The target was the small oxygenase component of the naphthalene 1,2-dioxygenase system from Pseudomonas aeruginosa. The binding site comprised strands of this protein together with neighbouring helices and loops, and the binder was a 65-residue minibinder with two helices.

Target sequence: MMINIQEDKLVSAHDAEEFLRFFNSGDEALQQEATTLLTREAHLLDIQAYRAWLEHCVDSEVKYQIISRELRSASERRYQLNETMNIFNENYEQLEVRVAHQLDPQNWGNSPKVRFTRFITNIQAAMDENEDLLHIRSNLIVHRARRGNQVDVFYATREDKWKRGEDGARKLVQRLIDYPERTFQTHNVMIFM

Starting binder sequence: SKKLVYKYIQIVHENQFENYKEIKKKYDDAGDDSDKKEYYKSKMRRLYKIFVRIIDYLLEILNQL

All structures and binding effects were predicted by computation rather than measured. Edited positions always belong to the binder.

## Candidate 1

With arginine in place of Ser1 and valine in place of Tyr39, the binder was predicted to bind about as well as the starting design. Neither could be placed reliably on the target, so contacts offered no explanation. The starting design was retained.

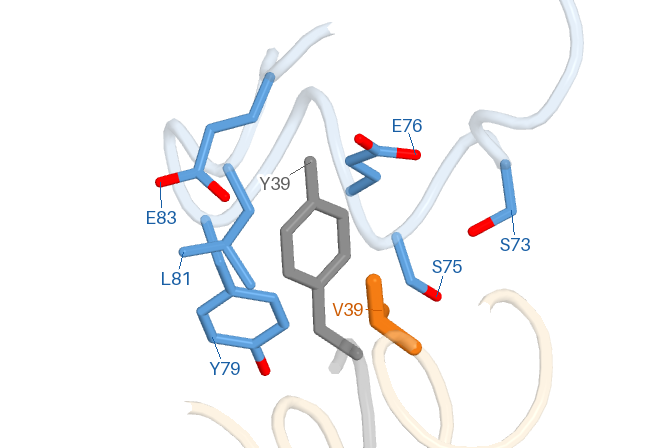
Valine in place of Tyr39, near target Tyr79, Leu81 and Glu83, with the old side chain gray, the new one orange and target residues blue. Each close-up shows one of several predicted models, with close polar atoms joined by dashes; the text counts only contacts that most of the models share.

## Candidate 2

Serine in place of Ile11, tryptophan in place of both Lys36 and Lys43, and arginine in place of Ile50 left modelled affinity lower than before. The binding geometry remained unresolved, leaving the loss unexplained, and the edits were dropped.

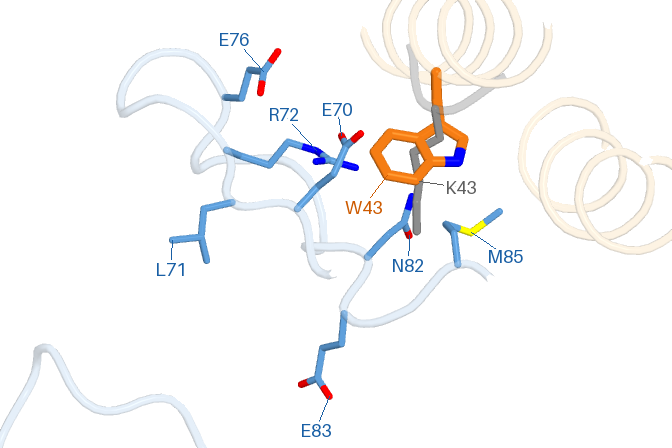
Tryptophan in place of Lys43, near target Glu70, Glu83 and Met85.

## Candidate 3

Modelling suggested that, with isoleucine in place of Leu4 and methionine in place of Lys43, the binder gained affinity. A defined binding mode emerged: Ile4, in the first helix, rested against target Ala100 and His101, while Met43, in the second, lay against target Glu70, Glu83 and Met85. Branched isoleucine and flexible, nonpolar methionine may have anchored separate parts of the site, although their contributions could not be separated. This became the best design so far.

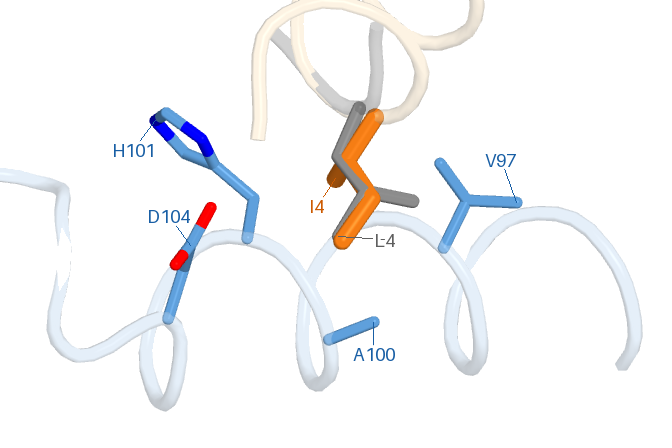
Isoleucine in place of Leu4, near target Ala100 and His101.

## Candidate 4

Aspartate in place of Asn19, lysine in place of Glu22, and glutamate in place of both Met43 and Arg46 were predicted to leave the binder about as able to bind. Arg46 had formed salt bridges with target Glu70 and Glu181; in a shifted binding mode, Glu46 paired with target Arg182 instead. Glu43 kept only the contact with target Met85. The presence of both charges on this patch may have let one pairing replace another. The edits were not kept.

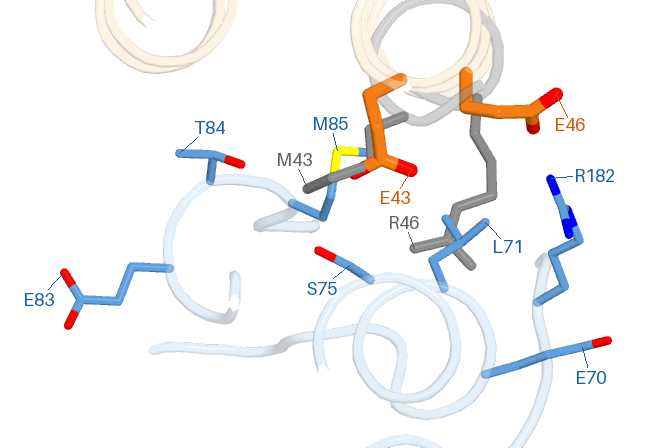
Glutamate in place of Arg46 and Met43, near target Glu70, Met85 and Arg182.

## Candidate 5

According to the prediction, serine in place of Ile4, phenylalanine in place of Lys7, glutamine in place of Ile11 and histidine in place of Arg53 made the binder worse at holding the target. Its placement became uncertain, and the edits were discarded. Ile4, Lys7 and Ile11 had covered target Gln94, Val97, Ala100 and His101, so replacing both isoleucines with polar residues plausibly weakened packing against that helix.

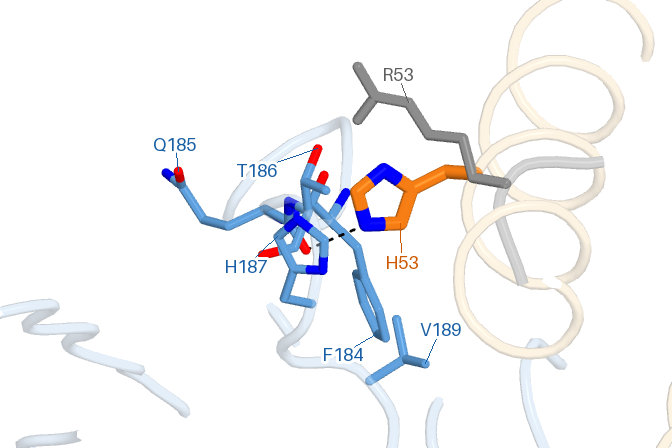
Histidine in place of Arg53, near target Phe184 and Thr186.

## Candidate 6

The binder with asparagine in place of Ser1, methionine in place of Tyr8, glutamine in place of Leu47 and threonine in place of Ile61 was expected to bind about as avidly as the best design so far. Met8 lacked the tyrosine's hydrogen bond to target Glu90 but lay against target His101 and Met190. Gln47 still met target Met85, and Asn1 kept a backbone hydrogen bond to target Asp104, whereas the smaller Thr61 made only glancing contact. None was carried forward.

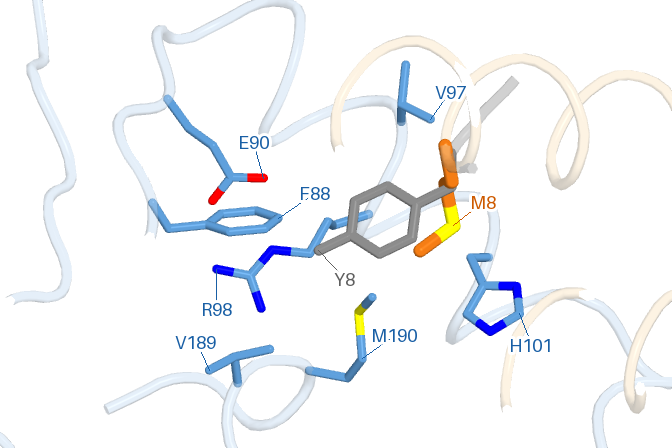
Methionine in place of Tyr8, near target Glu90, His101 and Met190.

## Candidate 7

With asparagine in place of Lys26 and tryptophan in place of Arg53, computed binding was about the same. Neutral Asn26 gave up a salt bridge to target Glu83, while Trp53 leaned on target Thr186 as arginine had. New hydrogen bonds elsewhere, including one from Ser42 to target Glu70, may have compensated. The edits were set aside.

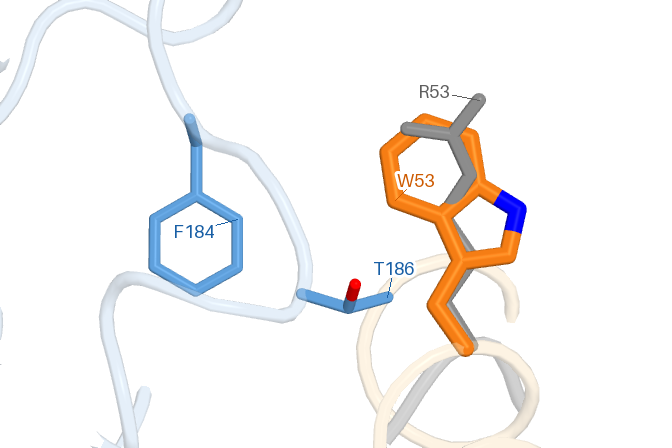
Tryptophan in place of Arg53, near target Phe184 and Thr186.

## Candidate 8

Threonine in place of Asn15 and glutamine in place of Arg53 left predicted affinity higher than before. Position 15 exchanged a hydrogen bond to the backbone of target Asn89 for packing against target Phe88. Position 53 moved from target Thr186 to Phe184, resting against it and hydrogen bonding to its backbone. The shorter, neutral amide may have suited this loop better than arginine, though neither edit was tested alone. Both entered the best design so far.

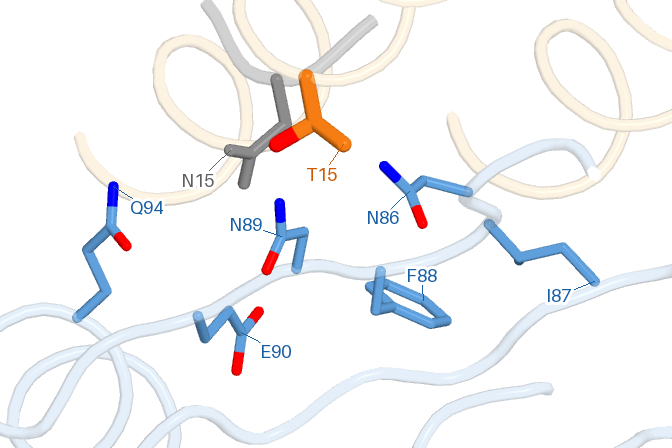
Threonine in place of Asn15, near target Phe88 and Asn89.

## Candidate 9

Modelling suggested that, with valine in place of Ile11 and asparagine in place of Thr15, the binder lost affinity. Val11 still touched target Gln94 and Val97, and Asn15 recovered its bond to target Asn89, but binder Gln16 lost hydrogen bonds to the target backbone at Asn86 and Ile87. Those losses, or valine's smaller nonpolar surface, might account for the decline. Neither edit was retained.

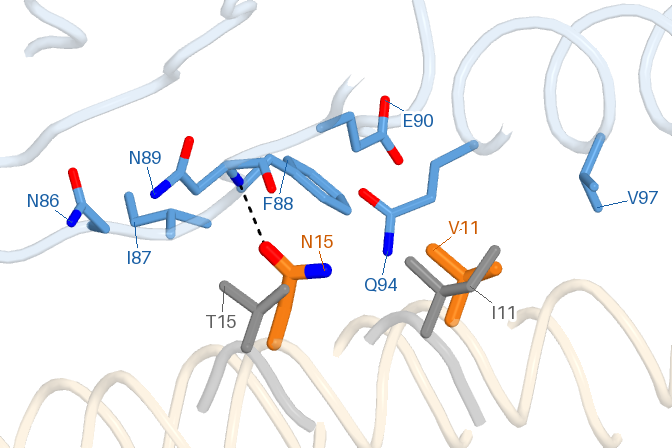
Asparagine in place of Thr15 and valine in place of Ile11, near target Asn89, Gln94 and Val97.

## Candidate 10

Asparagine in place of both Ser42 and Arg46 was predicted to leave the binder less able to bind. Arg46 had formed a salt bridge with target Glu70 and hydrogen bonds with target Ser68 and the backbones of Arg69 and Arg182. Short, neutral Asn46 hydrogen bonded only to target Glu70, and position 42 lost its bond to that residue. The thinner polar network probably contributed, and the pair was dropped.

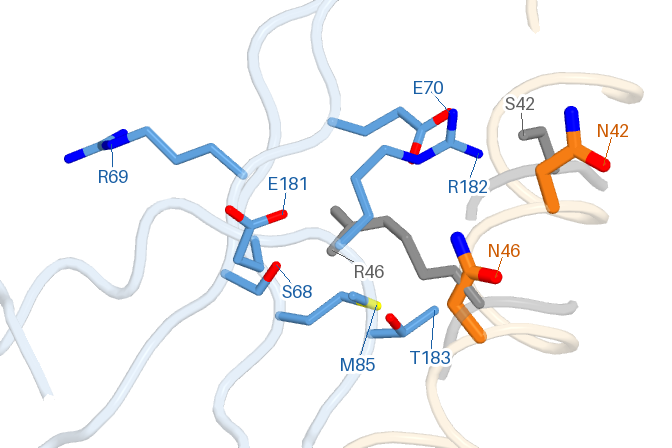
Asparagine in place of Arg46 and Ser42, near target Ser68, Glu70 and Arg182.

## Candidate 11

Asparagine in place of both Thr15 and Ser42, glycine in place of Asn19 and lysine in place of Ser34 made the modelled binder neither clearly better nor worse at holding the target. Positions 19 and 42 lost their contacts, and position 34 had no lasting contact either way. The bond from Asn15 to target Asn89 and a salt bridge from Arg46 to target Glu181 may have offset the losses. The edits were not adopted.

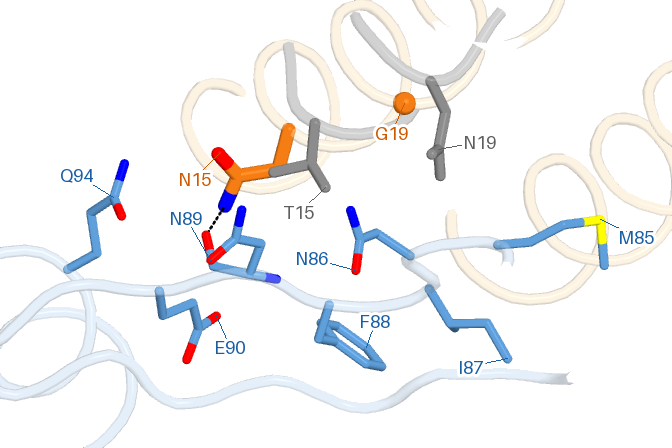
Asparagine in place of Thr15 and glycine in place of Asn19, near target Asn86 and Asn89.

## Candidate 12

The binder with tyrosine in place of Asn19 and glutamine in place of Met43 was expected to bind far less avidly than the best design so far. It had no dependable binding mode and was discarded. A bulky ring may not have fitted where Asn19 bonded to the backbone of target Asn86, or polar glutamine may have been a poor substitute for methionine beside target Met85.

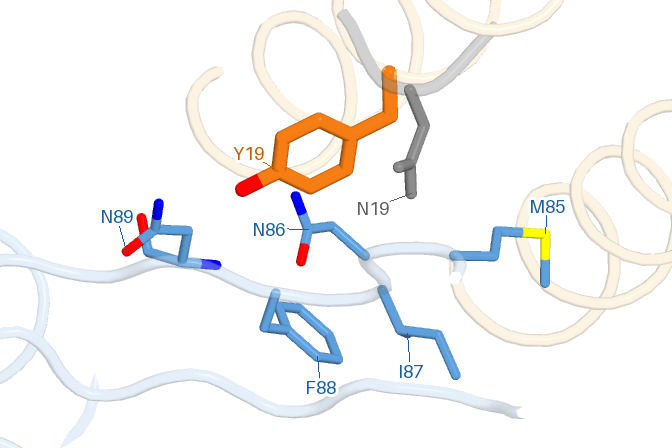
Tyrosine in place of Asn19, near target Met85 and Asn86.

## Candidate 13

With leucine in place of Ile4 and arginine in place of Gln53, predicted binding was weaker. Leu4 touched target Ala100 but no longer His101, and Arg53 engaged target His187 instead of Phe184. Both edits restored starting residues, suggesting that isoleucine's shape, glutamine's bond to the loop backbone, or both had been useful. Ile4 and Gln53 stayed.

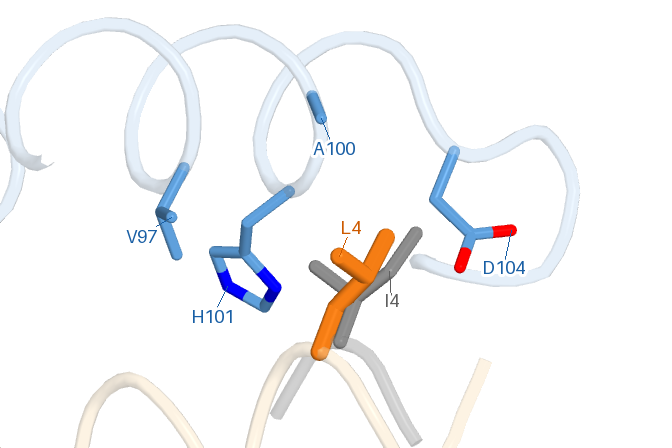
Leucine in place of Ile4, near target Ala100 and His101.

## Candidate 14

Glutamine in place of Lys41, asparagine in place of Ser42, lysine in place of Met43 and leucine in place of Ile50 left computed affinity far lower than before. The binder could no longer be placed reliably, as with every earlier design bearing Lys43. Losing methionine's packing was one plausible cause, but Ile50 had also fitted against target Ile87, Thr183 and Phe184, where different branching might matter. All four were rejected.

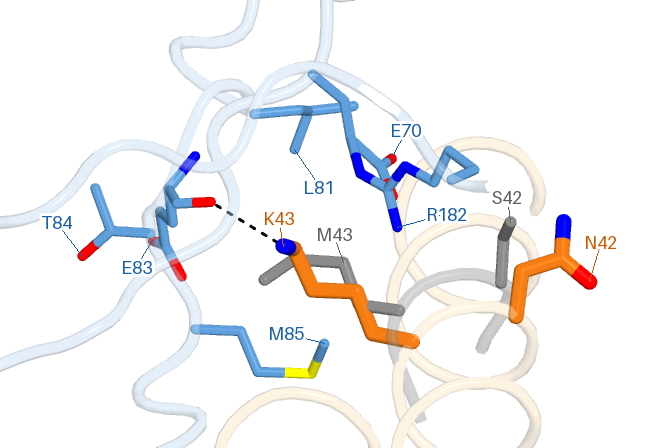
Lysine in place of Met43 and asparagine in place of Ser42, near target Glu70, Glu83 and Met85.

## Candidate 15

Modelling suggested that, with leucine in place of Tyr8, glutamate in place of both Thr15 and Met43, and arginine in place of Gln53, the binder roughly retained its affinity. It sat differently on the target, however, and none of the four new residues made a persistent contact. The result therefore said little about their fit in the previous arrangement, and they were not kept.

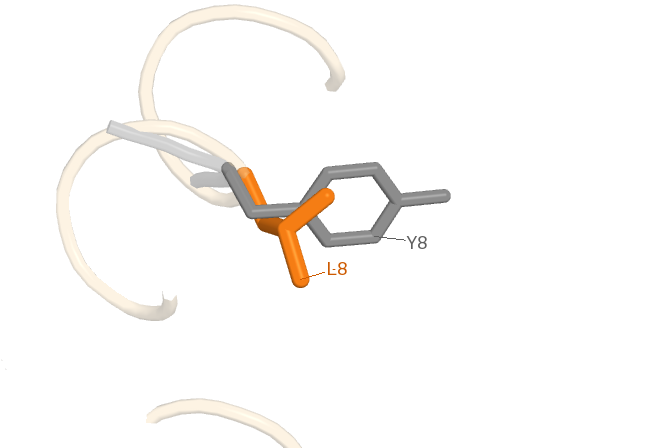
Leucine in place of Tyr8, with the old binder superimposed on the new placement and no target residue near enough to draw.

## Candidate 16

Aspartate in place of Val5, asparagine in place of Thr15, histidine in place of Phe51 and glutamine in place of Leu65 were predicted to leave the binder better able to bind. Val5 had only grazed target His101, whereas Asp5 lay against it and formed a hydrogen bond, despite the nearby negative charge of target Asp104. Asn15 again bonded to the backbone of target Asn89. His51 and Gln65 made no lasting contact, although Leu65 had touched target Gln106. The carboxylate's bond to histidine was a plausible source of the gain, but was not isolated. All four entered the best design so far.

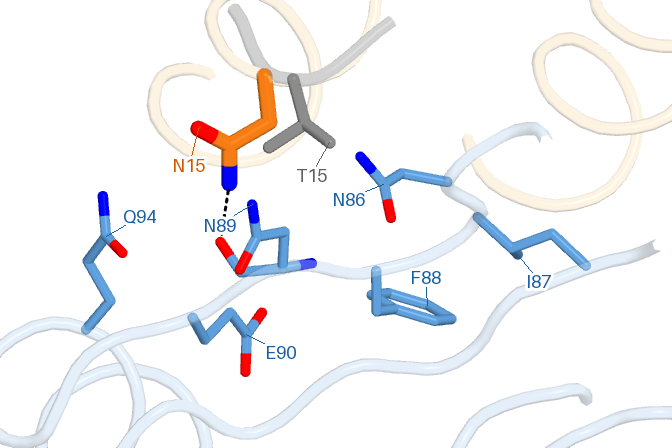
Asparagine in place of Thr15, near target Phe88 and Asn89.

## Candidate 17

According to the prediction, methionine in place of Ile61 and valine in place of Gln64 made the binder worse at holding the target. Met61 preserved contact with target Asn107 and Trp108, and Val64 added packing against that tryptophan, so local contacts did not explain the decline. Farther away, binder Tyr39 lost a hydrogen bond to the backbone of target Glu70, which may have contributed. The edits were dropped.

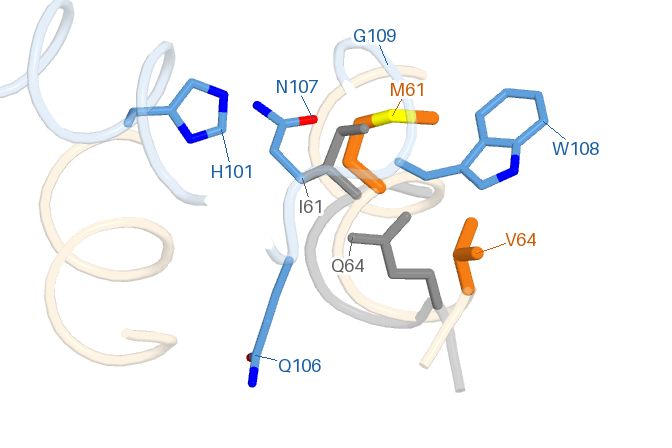
Methionine in place of Ile61 and valine in place of Gln64, near target Asn107 and Trp108.

## Final design and target preferences

Candidate 16 was the best design overall, with far stronger predicted binding than the start and a moderately confident interface. It differed from the start at Ile4, Asp5, Met43, His51, Gln53 and Gln65.

Final binder sequence: SKKIDYKYIQIVHENQFENYKEIKKKYDDAGDDSDKKEYYKSMMRRLYKIHVQIIDYLLEILNQQ

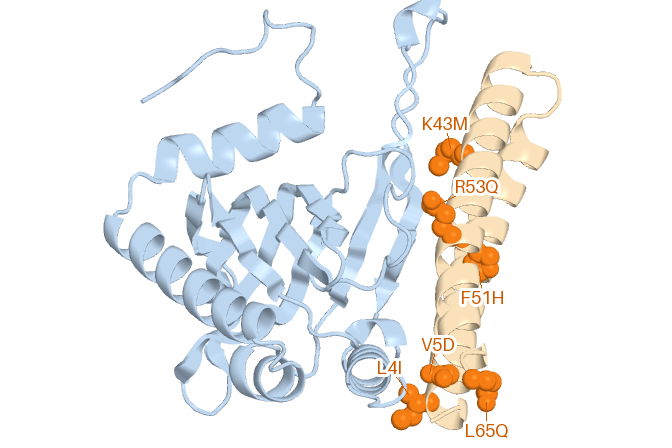
The whole final complex, with the target pale blue, the binder pale orange and side chains that differ from the start as orange spheres.

On the first helix, the predictions favored isoleucines at positions 4 and 11 against the target helix spanning Gln94 to His101, with Asp5 as a hydrogen-bond partner for that histidine. Tyr8 made broad contacts but was replaceable alongside other edits. Small polar residues at positions 15 and 19 met the target strand around Asn86 to Asn89, with no clear preference between asparagine and threonine at 15.

On the second helix, they favored methionine at 43 against target Glu70 and Glu83, a long positive side chain at 46 reaching target Ser68 and Glu70, and glutamine at 53 for the backbone of target Phe184. Binder Leu47, Ile50, Ile54, Leu58 and Ile61 supplied a nonpolar face, while Tyr39, Tyr40 and Tyr57 combined packing with hydrogen bonds.

The predictions disfavored combinations that replaced Ile4 or Ile11, or introduced tyrosine at 19, lysine or glutamine at 43, or asparagine at 46. Glutamate at 43 or 46 was tolerated, but only in designs that sat differently on the target. Because every candidate carried several edits, these preferences applied more securely to combinations than to single residues.